Designing a nanobody against a DUF7793 domain-containing protein

Our target is a DUF7793 domain-containing protein from the Parcubacteria group: MNDFKQKKSKNKVWMEENIVYYILSTEVDEQEAILLNDIGGSYINSGQASYVLIGLQKQSSKFSSSARKIWVRFLQNENIKRVAMFGGNVVVRTLASFVIAATGKKNIKFFSEKDKALEWLLGK

Our starting binder is this nanobody: QVQLVESGGGLVQAGGSLRLSCTASGRVSDIFEIAWFRQAPGKERDRVSAIILAVSITWYHDSVKGRFTISRDNAKNTVYLQMNSLKPEDTAVYYCAAKLRGTGFVSPDYDYWGQGTQVTVSS

This is the structural model for those sequences.
């Protein structure tokens, strides 16, 4: 058991191959956003990953306004080739669309389902 | 402000071992990641290993994987690099570097650097 290494939150970030994965299932405040994106950004900025997939649980995931600003800064990272997001309820998807717009980036797309998000992320 | 001091370098025979220490002082709670770099004469500085302190996620360059182990002692604000099965090509100046909390997603750069410790592996 490693309680220090694993937070008691359901929010997760990890890397597989060249994709940074996020699963966001609970509230994301500023400190949580900083931690999640420091980890994801470490994979991106070291060149280990170039793609990002963000899963929003079907139950609402709440984001504070300061957390949303952190996500905008992360998503503006020029080392990211594509970002795909999926899931969430209508409220969460609306907040995600504001975050995407605030980035000014055109390489970020939202999907209703994970499989379609992955197909686009990995496509040619 | 953060200060980093490396120690534990020296001369060792091929196949031997060394343990490097990186001791941090100042605003240590602001550190998100500590990494070890090495630079051989005429070569670029290369990232060898790293640890994300809050969650103990580690990384190793392929050339050292299985031979080097990064670890930490929170009570001493120290990160270690245990280097086993050393080869002449491991000869370099080794630096520790710190990346501050909240900078990992903005820039690939490290915010603070130690002065380095020489490791020389003789054949």
């Amino acid at each position: 058991m490693n309680d220090f290494k694993q937070k008691k939150s359901k929010n997760k970030v990890w890397m597989e191959e060249n994709i940074v994965y996020y699963i966001l299932s609970t509230e994301v405040d500023e400190q949580e956003a900083i931690l999640l994106n420091d980890i994801g950004g470490s994979y991106i900025n070291s060149g280990q990953a170039s793609y990002v997939l963000i899963g929003l649980q079907k139950q609402s995931s709440k984001f504070s306004s300061s957390a949303r600003k952190i996500w905008v800064r992360f998503l503006q990272n020029e080392n990211i080739k594509r970002v795909a997001m999926f899931g969430g309820n209508v409220v969460v998807r609306t907040l995600a669309s504001f975050v995407i717009a605030a980035t000014g980036k055109k390489n970020i797309k939202f999907f209703s389902e994970k499989d379609k998000a992955l197909e686009w992320l990995l496509g040619k | 402000q953060v200060q980093l001091v490396e120690s534990g370098g020296g001369l060792v025979q091929a196949g031997g071992s060394l343990r490097l220490s990186c001791t941090a002082s100042g605003r240590v709670s602001d550190i998100f990641e500590i990494a070890w770099f090495r630079q051989a004469p005429g070569k670029e500085r290369d990232r060898v290993s790293a640890i994300i302190l809050a969650v103990s996620i580690t990384w190793y360059h392929d050339s050292v994987k299985g031979r080097f182990t990064i670890s930490r002692d929170n009570a001493k604000n120290t990160v270690y690099l245990q280097m086993n099965s050393l080869k002449p090509e491991d000869t370099a100046v080794y630096y520790c570097a710190a990346k501050l909390r909240g900078t990992g997603f903005v820039s690939p750069d490290y915010d603070y650097w130690g002065q380095g410790t020489q490791v020389t592996v003789s054949s």

The site centers on a target helix that mixes hydrophobic I34 and I39 with polar D38, S42 and N45, beside a patch formed by I70, R73 and F74. All three binding loops of the nanobody, CDR1 to CDR3, reach it.

Every structure and effect we discuss comes from computation, with no experiment behind it. Residues are numbered sequentially along each chain, without an antibody scheme. Each candidate is built from and compared with the baseline, the best design so far.

Candidate 1. With F32E/W59Q/G104H, predicted binding is far weaker, and no reliable pose emerges. In the starting binder, F32 rests against target D38 and I39, W59 hydrogen-bonds to target Q48, and the G104 backbone bonds to target D38 and N45. Glutamate could repel D38, and histidine could crowd the backbone bonds, but we cannot separate these effects.

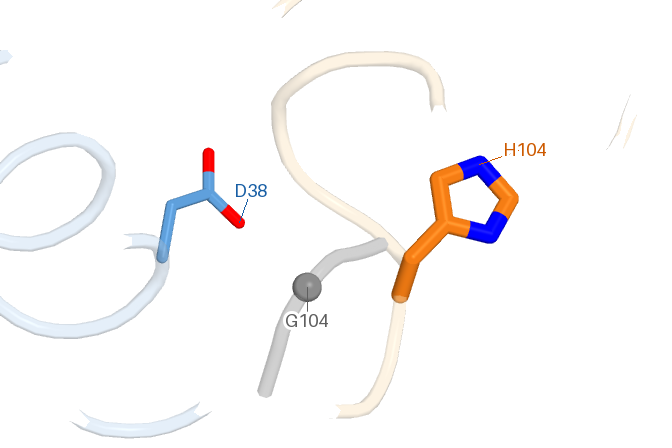
G104H is overlaid on the baseline pose near target D38, with the old side chain gray, the new one orange and the target blue. Only one of the repeated predictions is pictured each time, with dashes for its possible hydrogen bonds; the text counts only contacts that most of the models share.

Candidate 2. V55Q/G102M/G104H sends computed binding sharply down, again without a dependable pose. Glutamine puts a polar group where binder V55 touches the hydrophobic target I39. The other swaps add side chains to CDR3 glycines whose backbones bond to target D38. Both candidates so far contain G104H, which makes it a suspect without isolating it.

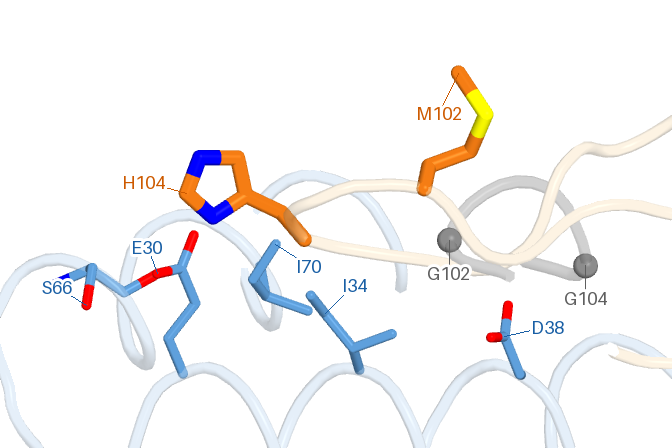
G104H and G102M are placed on the baseline pose, with target I34, D38 and I70.

Candidate 3. R101Y alone is expected to hurt, so the starting design remains our baseline. The CDR3 arginine lies against target I34, while tyrosine keeps that contact and also reaches target K5. These contacts do not explain the decline.

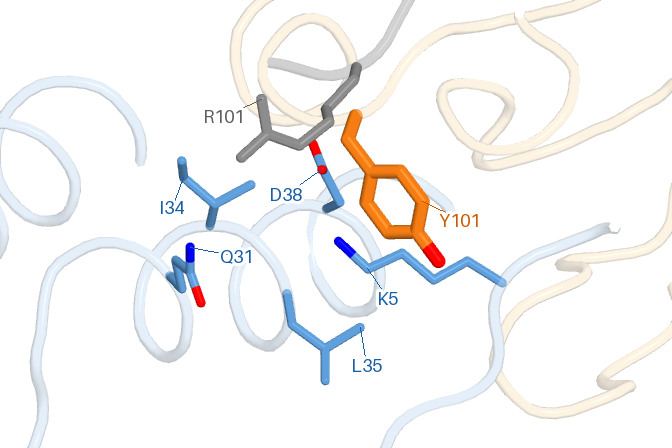
R101Y appears with target K5, Q31, I34, L35 and D38.

Candidate 4. For I31V/I57S/F105M, predicted affinity rises, and this becomes the baseline. In CDR1, valine meets target F4, where isoleucine had no steady partner. In CDR2, I57 only grazed the target, whereas the small serine hydrogen-bonds to target Y43, and binder I52 now touches that tyrosine too. In CDR3, flexible methionine stays against target N37, I70 and F74, trading packing on D38 and R73 for I34. Any of the swaps could contribute.

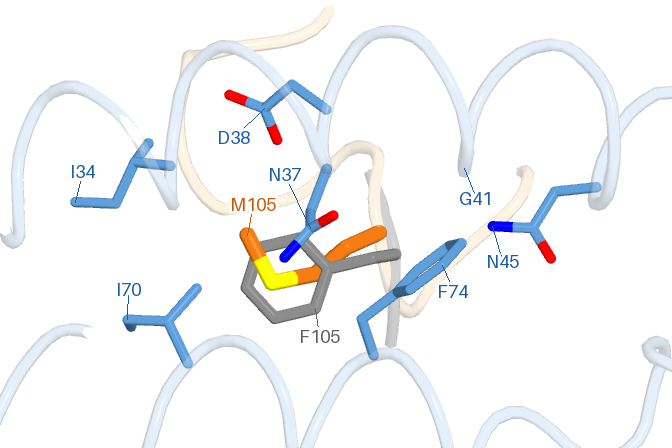
F105M is shown among target I34, N37, D38, I70 and F74.

Candidate 5. F32Y on its own is computed to be unfavorable, and we leave it behind. The phenylalanine contacts target D38, I39 and S42. Tyrosine adds hydrogen bonds to S42 and the D38 backbone but gives up I39. Meanwhile, binder M105 loses target I34, and binder P108 loses target N45. The new bonds may not repay the lost packing in this setting.

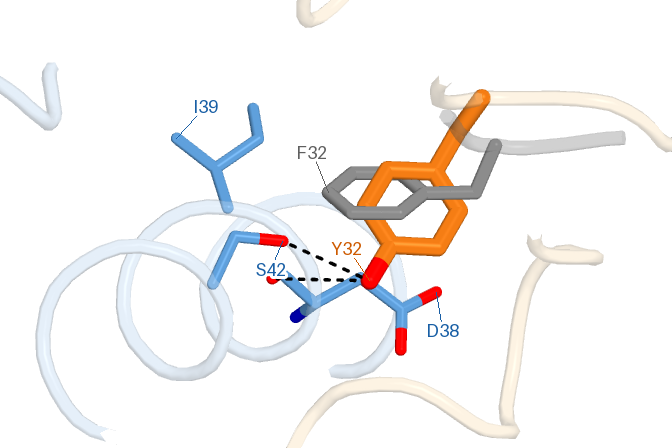
F32Y is seen beside target D38, I39 and S42.

Candidate 6. Next is G26Y/R101V/G102P, and predicted affinity falls steeply, with no trustworthy pose. In the baseline, the G26 and G102 backbones bond to target N2 and D38 respectively. Binder R101 bonds to target Q31, though it sits near the like charge of target K5. Valine cannot make that side-chain bond, and replacing either glycine restricts the backbone, so there are several plausible causes.

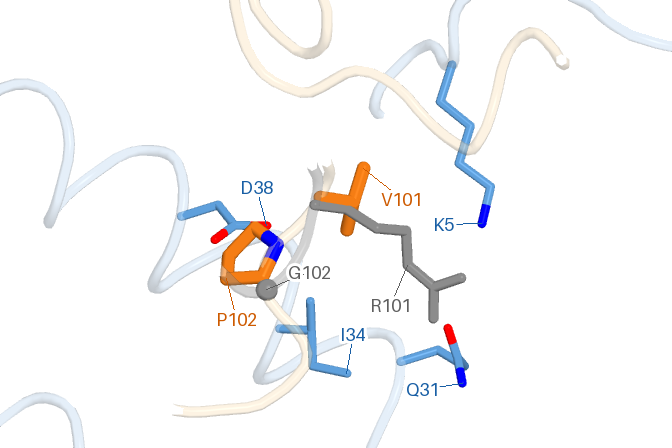
R101V and G102P are superimposed on the baseline pose near target K5, Q31, I34 and D38.

Candidate 7. F32Y/R101Y/T103R is computed to be favorable, and all three swaps carry forward. Y32 now makes its hydrogen bonds to target D38 and S42 while keeping I39 and reaching K5. Y101 removes a positive charge near target K5, lies against K5, I34 and L35, and bonds to the Q31 backbone. R103 makes a backbone bond to target D38, which the baseline threonine only brushed. Binder V31 also pairs backbone to backbone with target K5.

Notice that each tyrosine was unfavorable alone. They may cooperate around K5, or depend on T103R or the earlier swaps; we can credit only the combination.

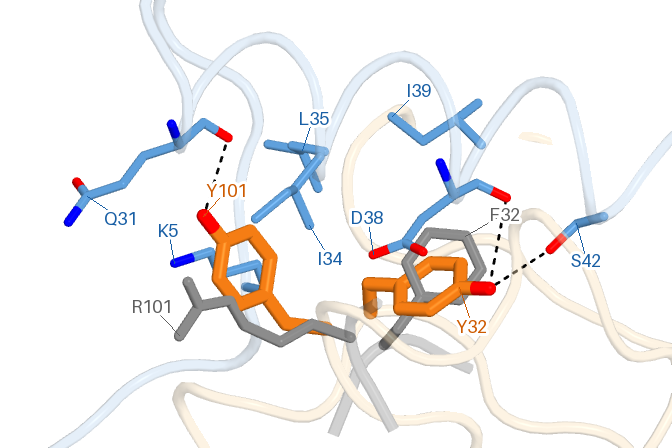
R101Y and F32Y are drawn with target K5, Q31, I34, L35, D38, I39 and S42.

Candidate 8. Computed binding goes far down with L53R/K99I/G104F, and the binder cannot be placed reliably. Arginine brings a charge to where binder L53 meets the ring of target F4. Binder K99 has little contact beyond a glance at target S42. Phenylalanine adds bulk where the G104 backbone bonds to target D38 and N45. Crowding there would also fit the histidine results, though other swaps accompany each case.

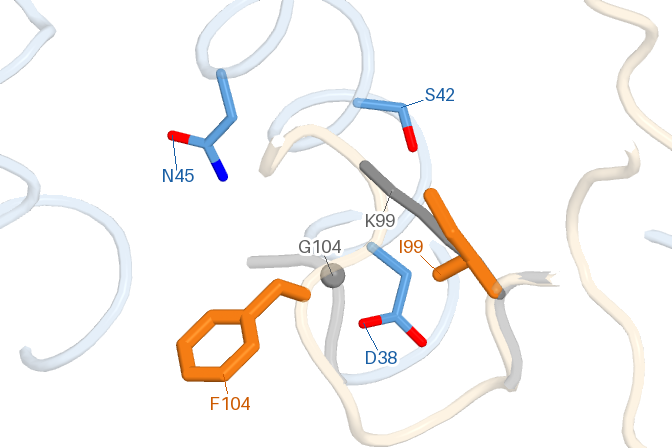
G104F and K99I are overlaid on the baseline pose by target D38, S42 and N45.

Candidate 9. The single swap S107Y is expected to hurt badly. Serine and tyrosine both just skim target N45, so the visible damage lies elsewhere in CDR3. Binder R103 and M105 lose backbone bonds to target D38, and G104 loses its bond to target N45. The large ring probably shifts the loop out of position.

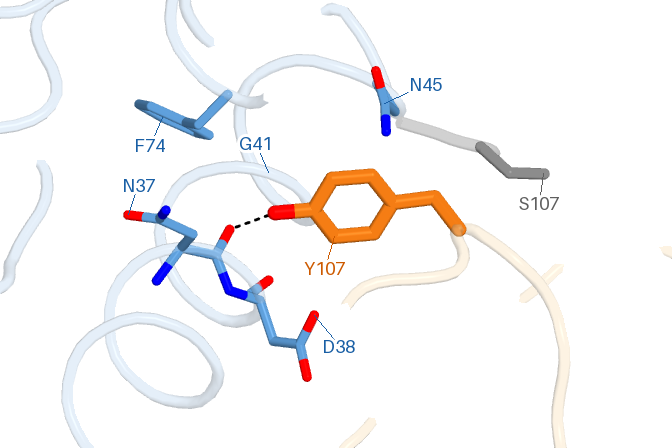
S107Y is shown with target N37, D38, G41, N45 and F74.

Candidate 10. G102P by itself makes predicted binding much weaker, leaving no credible pose. The glycine backbone hydrogen-bonds to target D38. Proline has no amide hydrogen to offer a carboxylate, and its ring limits how the loop can turn. Either could explain the loss, and this swap may have been enough to account for candidate 6.

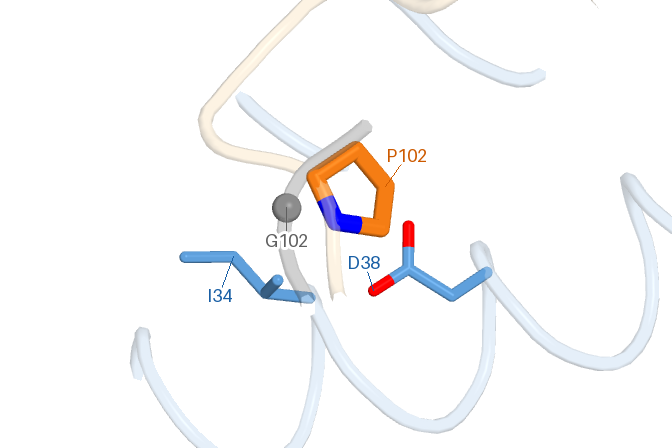
G102P is placed on the baseline pose beside target I34 and D38.

Candidate 11. With R103S, computed binding goes up, giving us a new baseline. The arginine bonded to target D38 through its backbone, while serine hardly touches that residue. Further along, however, binder V106 gains contact with target N77. A smaller side chain may let the loop settle better, although the local contacts alone would not suggest a gain.

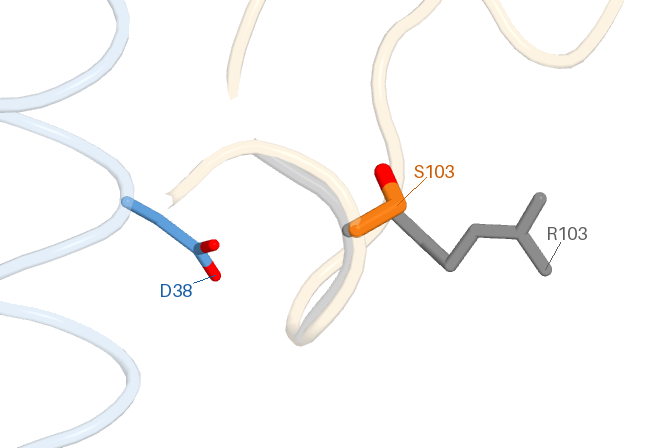
R103S appears next to target D38.

Candidate 12. V28L/W59S/S103Y is computed to be strongly unfavorable, and the pose becomes uncertain. Leucine enlarges binder V28 where it meets target F4, and serine removes the broad W59 ring from target Q48. Tyrosine adds a bulky ring at binder position 103, which scarcely contacts the target. Lost packing and crowding are both possible.

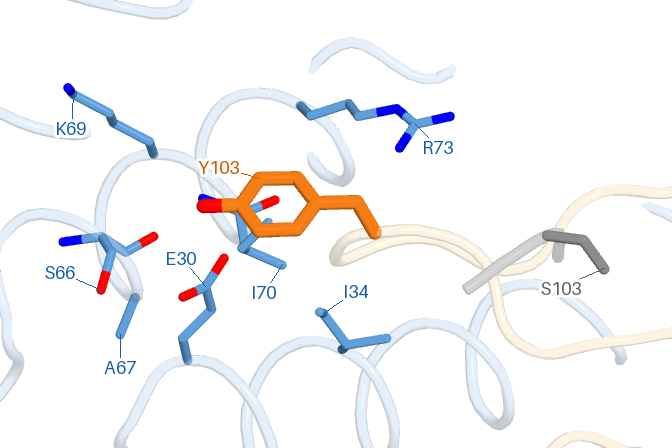
S103Y is superimposed on the baseline pose near target E30, I34, K69, I70 and R73.

Candidate 13. V31I/Y32F/S57I restores three starting residues, and predicted affinity falls a long way. I31 loses the backbone pairing with target K5 and only grazes F4. F32 touches target I39 in place of K5. I57 cannot make serine's hydrogen bond to target Y43, and binder I52 loses target S42 and Y43. New contacts elsewhere apparently do not compensate, which supports keeping V31, Y32 and S57 as a group.

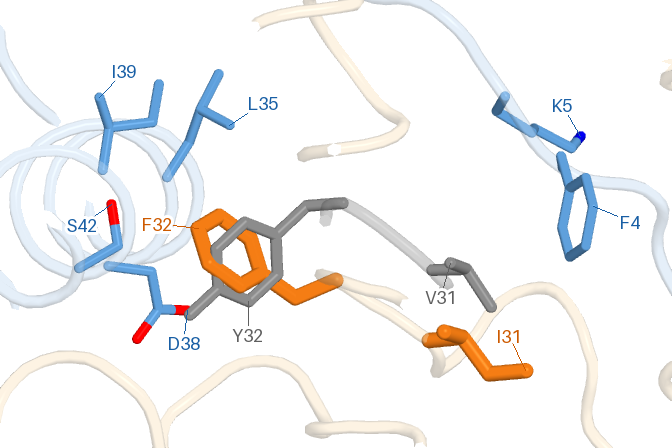
Y32F and V31I are seen with target F4, K5, D38 and I39.

Candidate 14. Under V28T/A54Y/W59Y, predicted binding is far weaker. T28 still touches target F4, and Y59 still touches target Q48. The bigger change is at binder A54, whose backbone paired with those of target K5 and K7. Tyrosine reaches target L35 and bonds to D38, but that pairing disappears, as does the one between binder V31 and target K5. This suggests that extra side-chain contacts are a poor trade for backbone bonds here, though A54Y is not isolated.

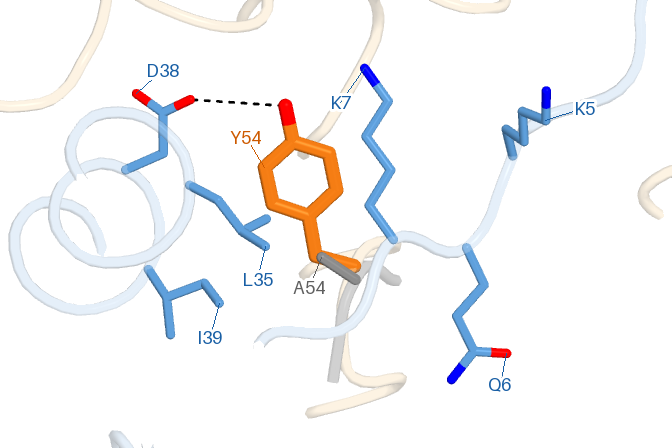
A54Y is drawn among target K5, Q6, K7, L35, D38 and I39.

Candidate 15. S57Y drives computed binding steeply down, with no reliable pose, so the baseline stands. The serine hydrogen-bonds to target Y43. Tyrosine also has a hydroxyl, but carries it much farther out on a rigid ring. Together with the isoleucine results, this suggests that the position needs something both small and polar.

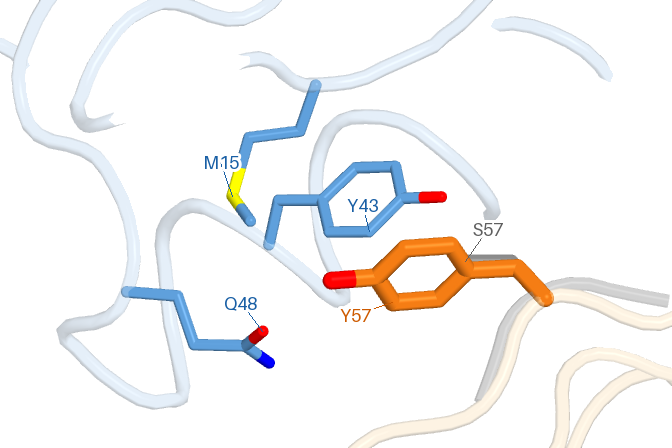
S57Y is overlaid on the baseline pose with target M15, Y43 and Q48.

The best design overall is candidate 11, which carries I31V/F32Y/I57S/R101Y/T103S/F105M relative to the start. Its predicted binding is far stronger than the starting binder's, and its interface is modelled with confidence.

Here is its sequence: QVQLVESGGGLVQAGGSLRLSCTASGRVSDVYEIAWFRQAPGKERDRVSAIILAVSSTWYHDSVKGRFTISRDNAKNTVYLQMNSLKPEDTAVYYCAAKLYGSGMVSPDYDYWGQGTQVTVSS

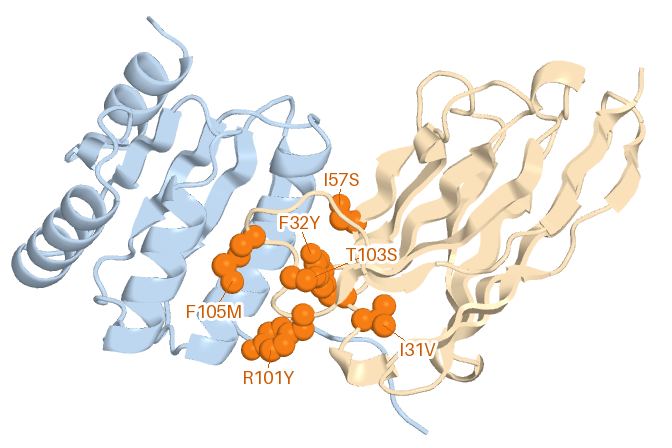
The whole final complex shows the target in pale blue, the binder in pale orange and the side chains changed from the start as orange spheres.

So what does this target want? The predictions favor a CDR3 that presents its backbone to target D38 and N45. That means glycine at binder position 102, probably glycine at 104, and small serines at 103 and 107. Beside them, hydrophobic M105 covers target I34, I70 and F74. Tyrosines at binder positions 32 and 101 both lie against target K5, and are favored in combination with the other retained swaps.

The predictions also favor holding the target's N-terminal stretch. Binder V28, V31 and L53 give target F4 hydrophobic surroundings, while V31 and the small A54 pair with the target backbone. Nearby, binder I52 and V55 cover target I39, and the short, polar S57 bonds to target Y43.

They argue against proline at binder position 102 and large rings at 57 or 107, and less conclusively against bulk at 54 or 104. Above all, they disfavor gaining side-chain contacts at the cost of the backbone bonds made by positions 31, 54, 102 and 104.